# Side-chain replacements in a minibinder against a Dermacoccus DUF2059 protein

The target is a DUF2059 domain-containing protein from Dermacoccus, and the sequence here may represent one domain of it. The site is mostly helical and mixes hydrophobic side chains, small residues, lysines and arginines.

Target sequence: MSLSEKLLAPAVRPAVAADLAATIDTEVSNKRGLSGAAIKTGYAAAKKKADVPKVLNENLEQITAIFDPYWEQFGGQGDFGAYLAGRGDEVTADILKVADARAQATSRDQISKVYGSMRGKAADLIKESLPAIGATLQKHAG

The binder has 64 residues and meets the site with two helices and the loop between them.

Starting binder: NNFKKFSSKEEFREWLKKEHKKLFSDAAAVAMLKLFEADDDAIEEVLEELKEAIEKLLEDYVSQ

In silico complex, binder last:
Amino acid sequence: MSLSEKLLAPAVRPAVAADLAATIDTEVSNKRGLSGAAIKTGYAAAKKKADVPKVLNENLEQITAIFDPYWEQFGGQGDFGAYLAGRGDEVTADILKVADARAQATSRDQISKVYGSMRGKAADLIKESLPAIGATLQKHAG
Amino acid sequence: NNFKKFSSKEEFREWLKKEHKKLFSDAAAVAMLKLFEADDDAIEEVLEELKEAIEKLLEDYVSQ
Repeated sequence: MSLSEKLLAPAVRPAVAADLAATIDTEVSNKRGLSGAAIKTGYAAAKKKADVPKVLNENLEQITAIFDPYWEQFGGQGDFGAYLAGRGDEVTADILKVADARAQATSRDQISKVYGSMRGKAADLIKESLPAIGATLQKHAG
Repeated sequence: NNFKKFSSKEEFREWLKKEHKKLFSDAAAVAMLKLFEADDDAIEEVLEELKEAIEKLLEDYVSQ
């Protein structure tokens, strides 16, 4: 019984996407200081050009598929967010594979250079958010 | 006022360049959630907007 099978059910899927979006909102809102203000600025720019719940819903198959092997090995006992955090580098690398592929596809030097310089920060932010992401997924998986 | 601790205008300018780069990287890392959907022109537009927005953020910060 995969995480995908549980979360992609039509009755559940919109709520999963909405809650993941709310989780991202909360994680961003909790960032502090000058760096936190910069992070919020970047998030606002992203939201200006995209509806985050819609993007998450449209890509939920890909998103849940990333977590399927972790959910299977987790076995449903305990805190999935903590489980993901304990494998944080592994999970983060899997999430970033999509962005890595997109960055390798571009011919624009500006995009490649920025991606190369910010990938480490993106990895850190993802790792920091894994407890919250895992908790959100587990809430819907039952 | 954070720039009061600099021994010269050059030291302050170098701090501003370094801080702008760090903050831009923070902003870009989050905006990246959009990048796998957008074409390259849209991505470059967002990155340019972020450069200006981070300059403004830093200006506001140092003027407090």

All structures and binding effects described here are computed predictions, and none is an experimental measurement. Each variant alters the binder and is compared with the reference, meaning the best design so far, initially the starting binder.

## The helix faces and the connecting loop

What happens with leucine in place of Ala31, in the binder's first helix?

Prediction: Predicted binding is about the same, so the reference keeps alanine. Ala31 rests against target Gly42, whereas the longer leucine reaches target Ala46. New contacts appear elsewhere, including binder Met32 with target Ile126, but the losses include a salt bridge to target Lys121 and a backbone hydrogen bond to target Arg102. Gains and losses may roughly cancel.

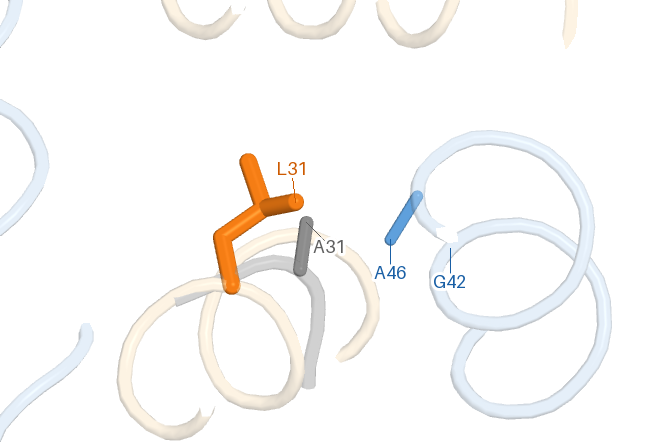
Leucine (orange) in place of binder Ala31 (gray), with target Gly42 and Ala46 in blue. The close-ups each come from a single predicted structure, whose polar contacts are dashed; a bond that most other predictions lack is treated as absent in the text.

How does glutamine fare in place of Leu47, in the second helix?

Prediction: Predicted binding is much weaker, and leucine stays. Leu47 lies against target Ile111 and Val114. The variant cannot be placed reliably on the target, so its contacts are unknown, but a polar amide probably suits this hydrophobic patch poorly: it would give up water without finding side-chain hydrogen-bond partners.

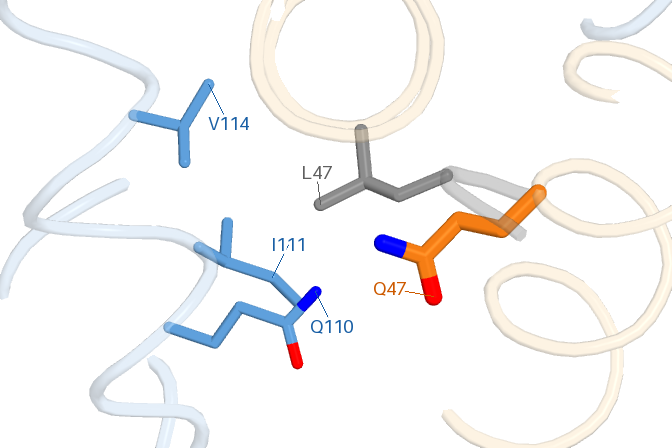
Glutamine in place of binder Leu47, with target Gln110, Ile111 and Val114.

What follows from isoleucine in place of Phe24, in the first helix, together with leucine in place of Asp41, in the second?

Prediction: The pair gives far weaker predicted binding and is dropped. In the reference, Phe24 touches target Val114 and Asp41 forms a salt bridge with target Arg108. No dependable bound arrangement emerges for the variant. Losing the aromatic ring, the negative charge or both could be responsible.

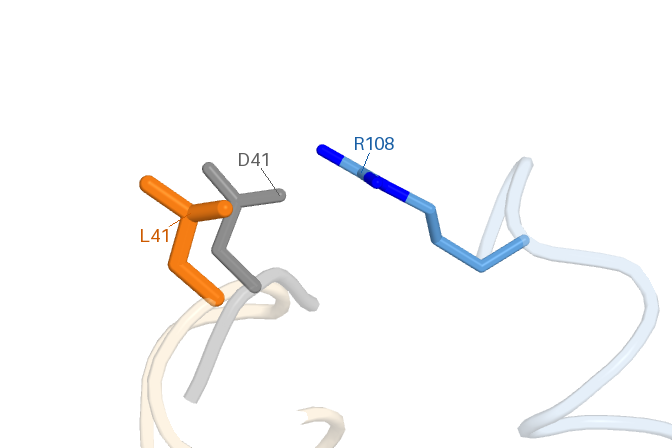
Leucine in place of binder Asp41, with target Arg108.

What about arginine in place of Ala31, combined with valine in place of Ile43 in the second helix?

Prediction: Binding is predicted to be much weaker, leaving the reference unchanged. Ala31 meets target Gly42 and Ile43 meets target Ile111, while the variant's placement is uncertain. Arginine may be hard to accommodate between helices, and the shorter valine may lose hydrophobic contact, but the effects cannot be separated.

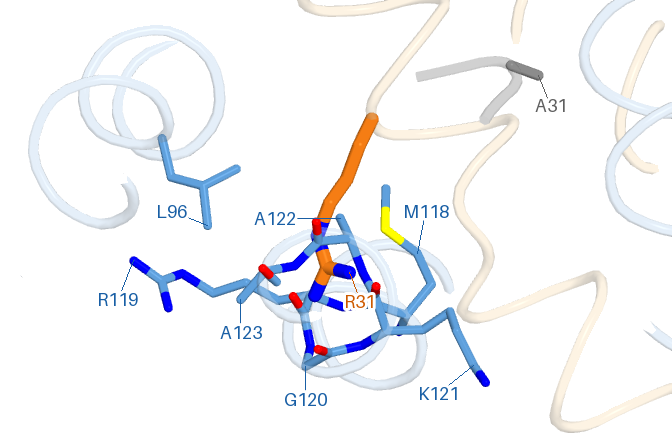
Arginine in place of binder Ala31, overlaid on the reference pose, with target residues including Leu96, Met118, Lys121 and Ala122.

How does binding respond to methionine in place of loop residue Asp39 and arginine in place of Glu49 in the second helix?

Prediction: Predicted binding becomes far weaker, and neither replacement is kept. Asp39 only grazes target Arg102, as Glu49 does target Lys48, and the variant has no trustworthy pose. Such light contacts do not explain the loss, although removing two acids and adding a base could be unfavorable near these positive charges.

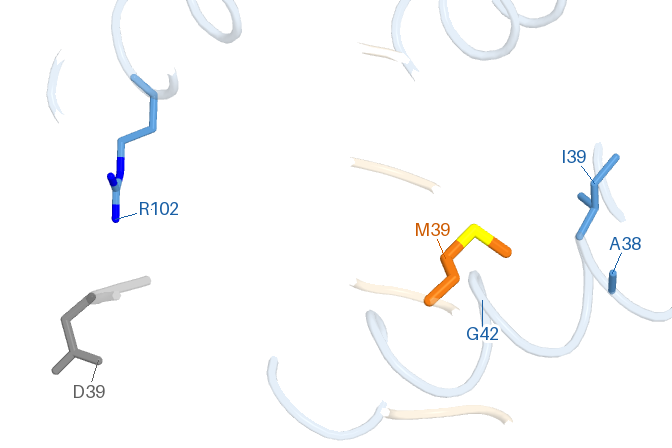
Methionine in place of binder Asp39, overlaid on the reference pose, with target Ala38, Ile39, Gly42 and Arg102.

What is the effect of asparagine in place of loop residue Glu37, together with phenylalanine in place of Leu47?

Prediction: Predicted binding is stronger, and this variant becomes the reference. Glu37 touches target Val55 and hydrogen-bonds to target Asn59, but sits near the like charge of target Glu58. The neutral asparagine only brushes Asn59. Phenylalanine keeps leucine's partners, target Ile111 and Val114. Relief of repulsion or fuller hydrophobic coverage could account for the gain, and neither is tested alone.

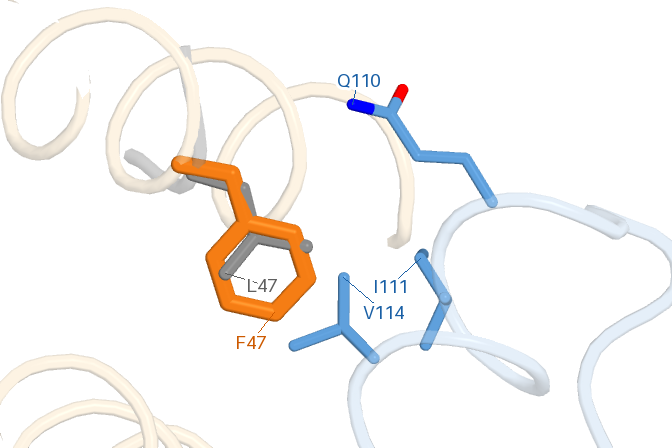
Phenylalanine in place of binder Leu47, with target Gln110, Ile111 and Val114.

## The first helix and the turn into the second

What does tryptophan do in place of Ala29, in the first helix?

Prediction: It makes predicted binding weaker, so alanine remains. Ala29 nestles among target Met118, Lys121 and Ala122. Tryptophan keeps Ala122 and reaches target Leu125 but gives up the other two, and binder Ser25 also loses Met118. The large ring may prevent the helices from approaching closely.

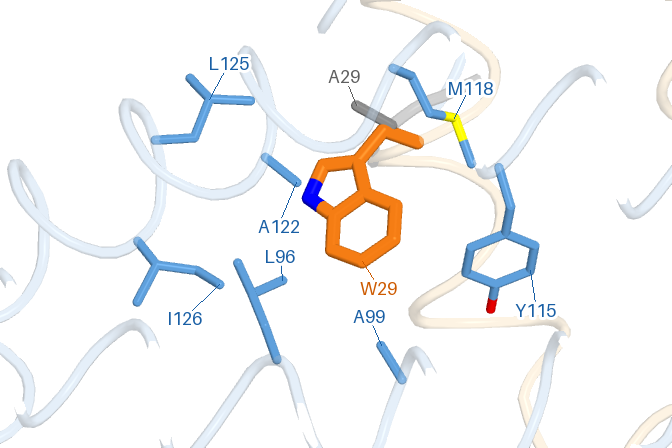
Tryptophan in place of binder Ala29, with target residues including Met118, Ala122 and Leu125.

How does the binder fare with glutamate in place of Met32, in the first helix, and threonine in place of Phe47?

Prediction: Much weaker binding is predicted, and the reference stands. Met32 contacts target Met118, while Phe47 covers target Ile111 and Val114. The variant has no reliable placement. Both replacements offer polar groups to hydrophobic partners, which plausibly explains the loss and agrees with the glutamine result at binder position 47.

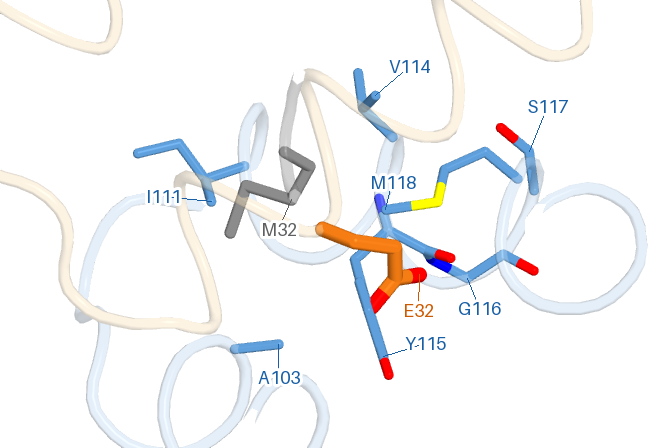
Glutamate in place of binder Met32, overlaid on the reference pose, with target residues including Val114, Tyr115 and Met118.

What results from proline in place of loop residue Phe36 and lysine in place of Asp41?

Prediction: Predicted binding is weaker, and both are discarded. Phe36 contacts target Asn59 and Val98, and its backbone hydrogen-bonds to target Arg102; proline touches target Val55 instead. Lysine loses aspartate's salt bridge to target Arg108 and finds no lasting partner. New contacts from binder Lys34 and Leu35 apparently do not make up for these combined losses.

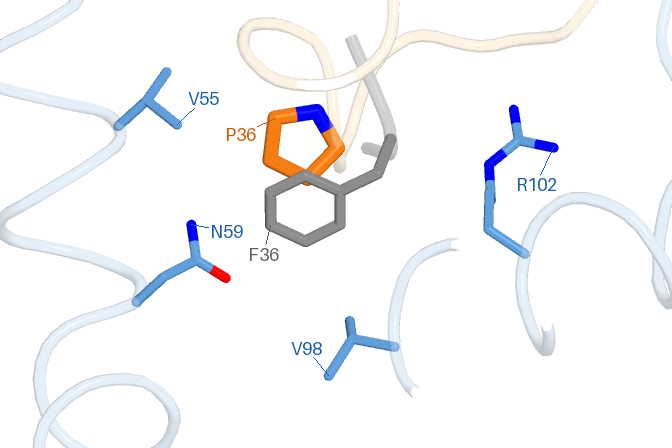
Proline in place of binder Phe36, with target Val55, Asn59, Val98 and Arg102.

What happens with phenylalanine in place of Ala31?

Prediction: This variant has far weaker predicted binding and is set aside. Contact shifts from target Gly42 to target Ala46 and Lys49, and binder Glu49 gains a salt bridge to that lysine. These contacts alone do not explain the loss. Since leucine is tolerated here in the starting binder, the difficulty may lie in the ring's rigid breadth.

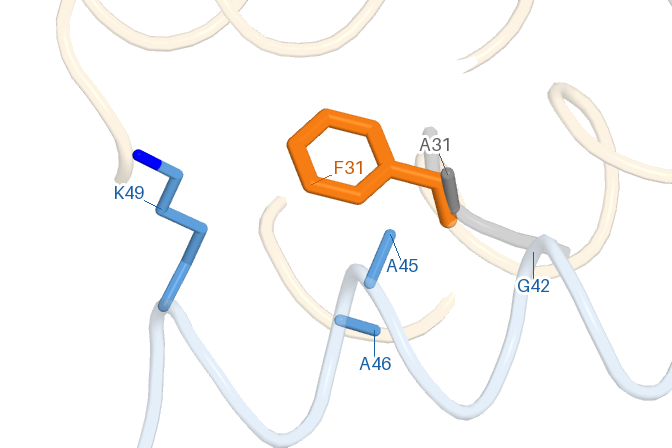
Phenylalanine in place of binder Ala31, with target Gly42, Ala45, Ala46 and Lys49.

What about tyrosine in place of Phe24, with proline in place of Glu45 in the second helix?

Prediction: Predicted binding is much weaker, so neither carries forward. Phe24 touches target Val114 and Glu45 pairs with target Lys49, but the variant's bound position is unresolved. Proline lacks the backbone hydrogen that a helix uses and may distort it, while tyrosine adds a hydroxyl near a hydrophobic partner. Either could contribute.

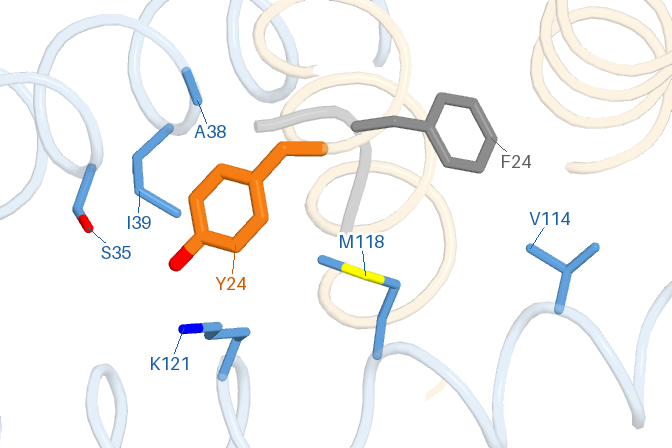
Tyrosine in place of binder Phe24, with target residues including Val114, Met118 and Lys121.

How does serine fare in place of Asp40, at the start of the second helix?

Prediction: Far weaker predicted binding follows, and aspartate is retained. Asp40 forms a salt bridge with target Arg102, hydrogen-bonds to target Thr106 and lies against target Arg108 and Ile111. Serine keeps only the Arg108 contact. It appears to lack the charge and reach needed to hold this network together.

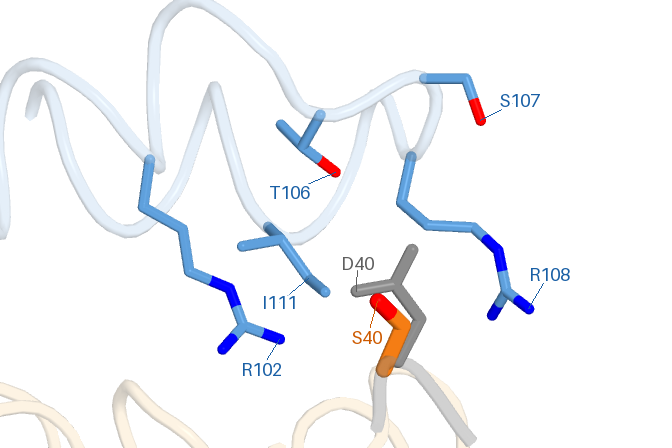
Serine in place of binder Asp40, with target Arg102, Thr106, Ser107, Arg108 and Ile111.

What does glutamine do in place of Leu35, at the end of the first helix?

Prediction: Binding is predicted to be much weaker, so leucine stays. Leu35 makes only glancing contact with target Ala46, Lys49 and Ala50, and the variant cannot be positioned with confidence. The contacts leave so large a loss unexplained; leucine may help support the binder's own fold.

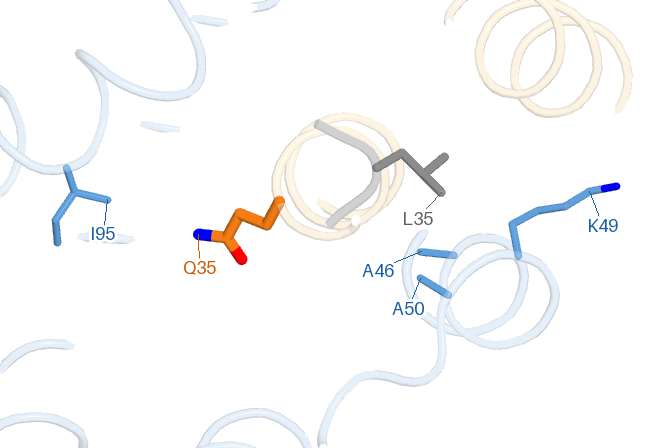
Glutamine in place of binder Leu35, overlaid on the reference pose, with target Ala46, Lys49, Ala50 and Ile95.

## Around the target's lysines and the binder's loop

What follows from glutamate in place of Asp26, in the first helix, and tyrosine in place of Glu45?

Prediction: Together they give stronger predicted binding and form the new reference. Like aspartate, Glu26 hydrogen-bonds to target Ser35 and touches target Lys121. It adds close contact with Ser35 but lacks the salt bridge to Lys121. Tyr45 trades a salt bridge with target Lys49 for a faint touch. The contacts do not clearly explain the gain, and neither replacement can take sole credit.

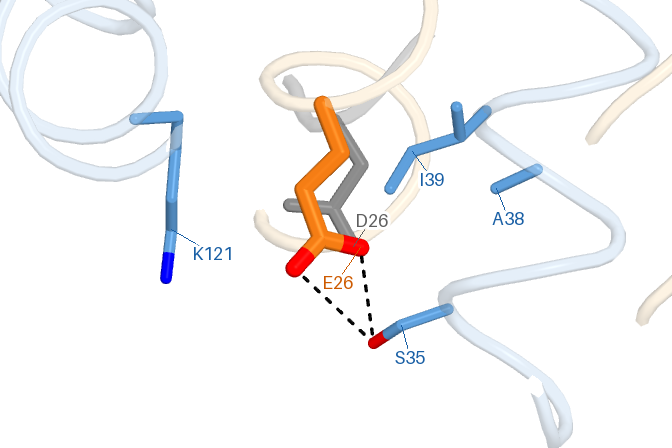
Glutamate in place of binder Asp26, with target Ser35, Ala38, Ile39 and Lys121.

How does binding respond to threonine in place of Lys34, late in the first helix?

Prediction: Predicted binding is stronger, and threonine joins the reference. Lys34 hydrogen-bonds to the backbone of target Tyr43 and Ala45 and touches target Tyr43, Ala46 and Val52. Threonine keeps just the Tyr43 and Ala46 contacts. Elsewhere, binder Glu26 gains a salt bridge to target Lys121 and binder Met32 reaches target Arg102 and Tyr115, though a hydrogen bond to target Ser117 disappears. The shorter, uncharged side chain may let the whole helix settle better.

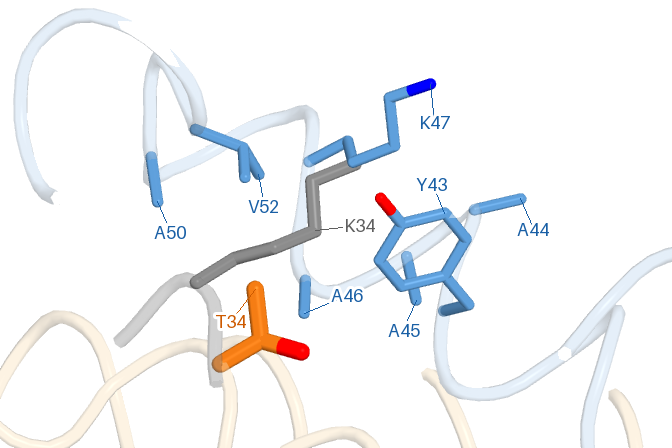
Threonine in place of binder Lys34, with target residues including Tyr43, Ala45, Ala46 and Val52.

What is the effect of leucine in place of Phe36, together with glutamate in place of Tyr45?

Prediction: Predicted binding is essentially unchanged, and the reference is kept. Phe36 touches target Val55 and Asn59, whereas leucine meets target Ala99 and Arg102 and makes a backbone hydrogen bond to the latter. Glutamate keeps tyrosine's contact with target Lys49 and restores the salt bridge. The replacements may each be neutral or may offset one another.

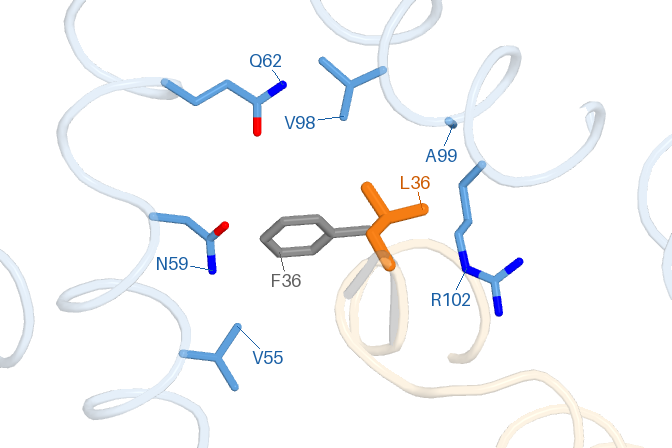
Leucine in place of binder Phe36, with target residues including Val55, Asn59, Ala99 and Arg102.

## The whole interface

The best design overall is the variant that introduces Thr34, which also carries Glu26, Asn37, Tyr45 and Phe47. Its predicted binding is much stronger than that of the starting binder, and its interface is modelled with confidence.

Final binder: NNFKKFSSKEEFREWLKKEHKKLFSEAAAVAMLTLFNADDDAIEYVFEELKEAIEKLLEDYVSQ

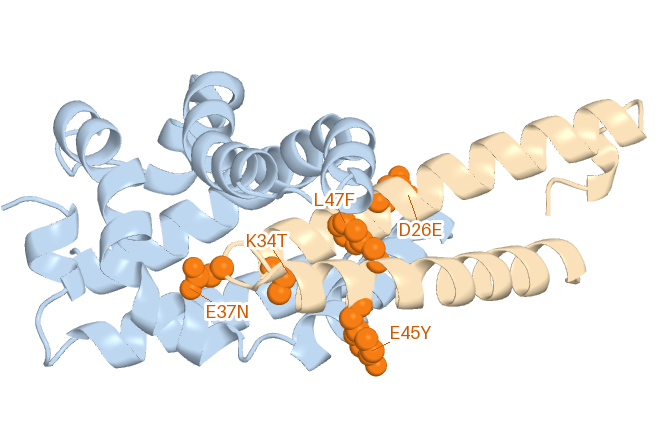
The final complex, with the target in pale blue, the binder in pale orange and side chains that differ from the start as orange spheres.

The predictions favor a hydrophobic center, with binder Phe24, Ile43 and Phe47 on the patch formed by target Ile111 and Val114, and binder Met32 against target Met118. Acids border this center. Binder Asp40, facing target Arg102 and Thr106, has the most direct support, while binder Asp41 and Glu44 pair with target Arg108 and binder Glu26 with target Lys121.

Along the binder's first helix, the predictions favor alanine at 29, alanine or leucine at 31, threonine over lysine at 34, and leucine at 35. A neutral residue at binder position 37 may suit the nearby target Glu58, though that evidence comes from a paired replacement, and a salt bridge from binder position 45 appears optional.

The predictions argue against large rings at binder positions 29 and 31, polar replacements at 35 and 47, and loss of the acid at 40. Less certainly, because these changes come in pairs, they also discourage removing the acids at 39, 41 and 49, placing a charge at 31 or 32, and putting proline within the second helix.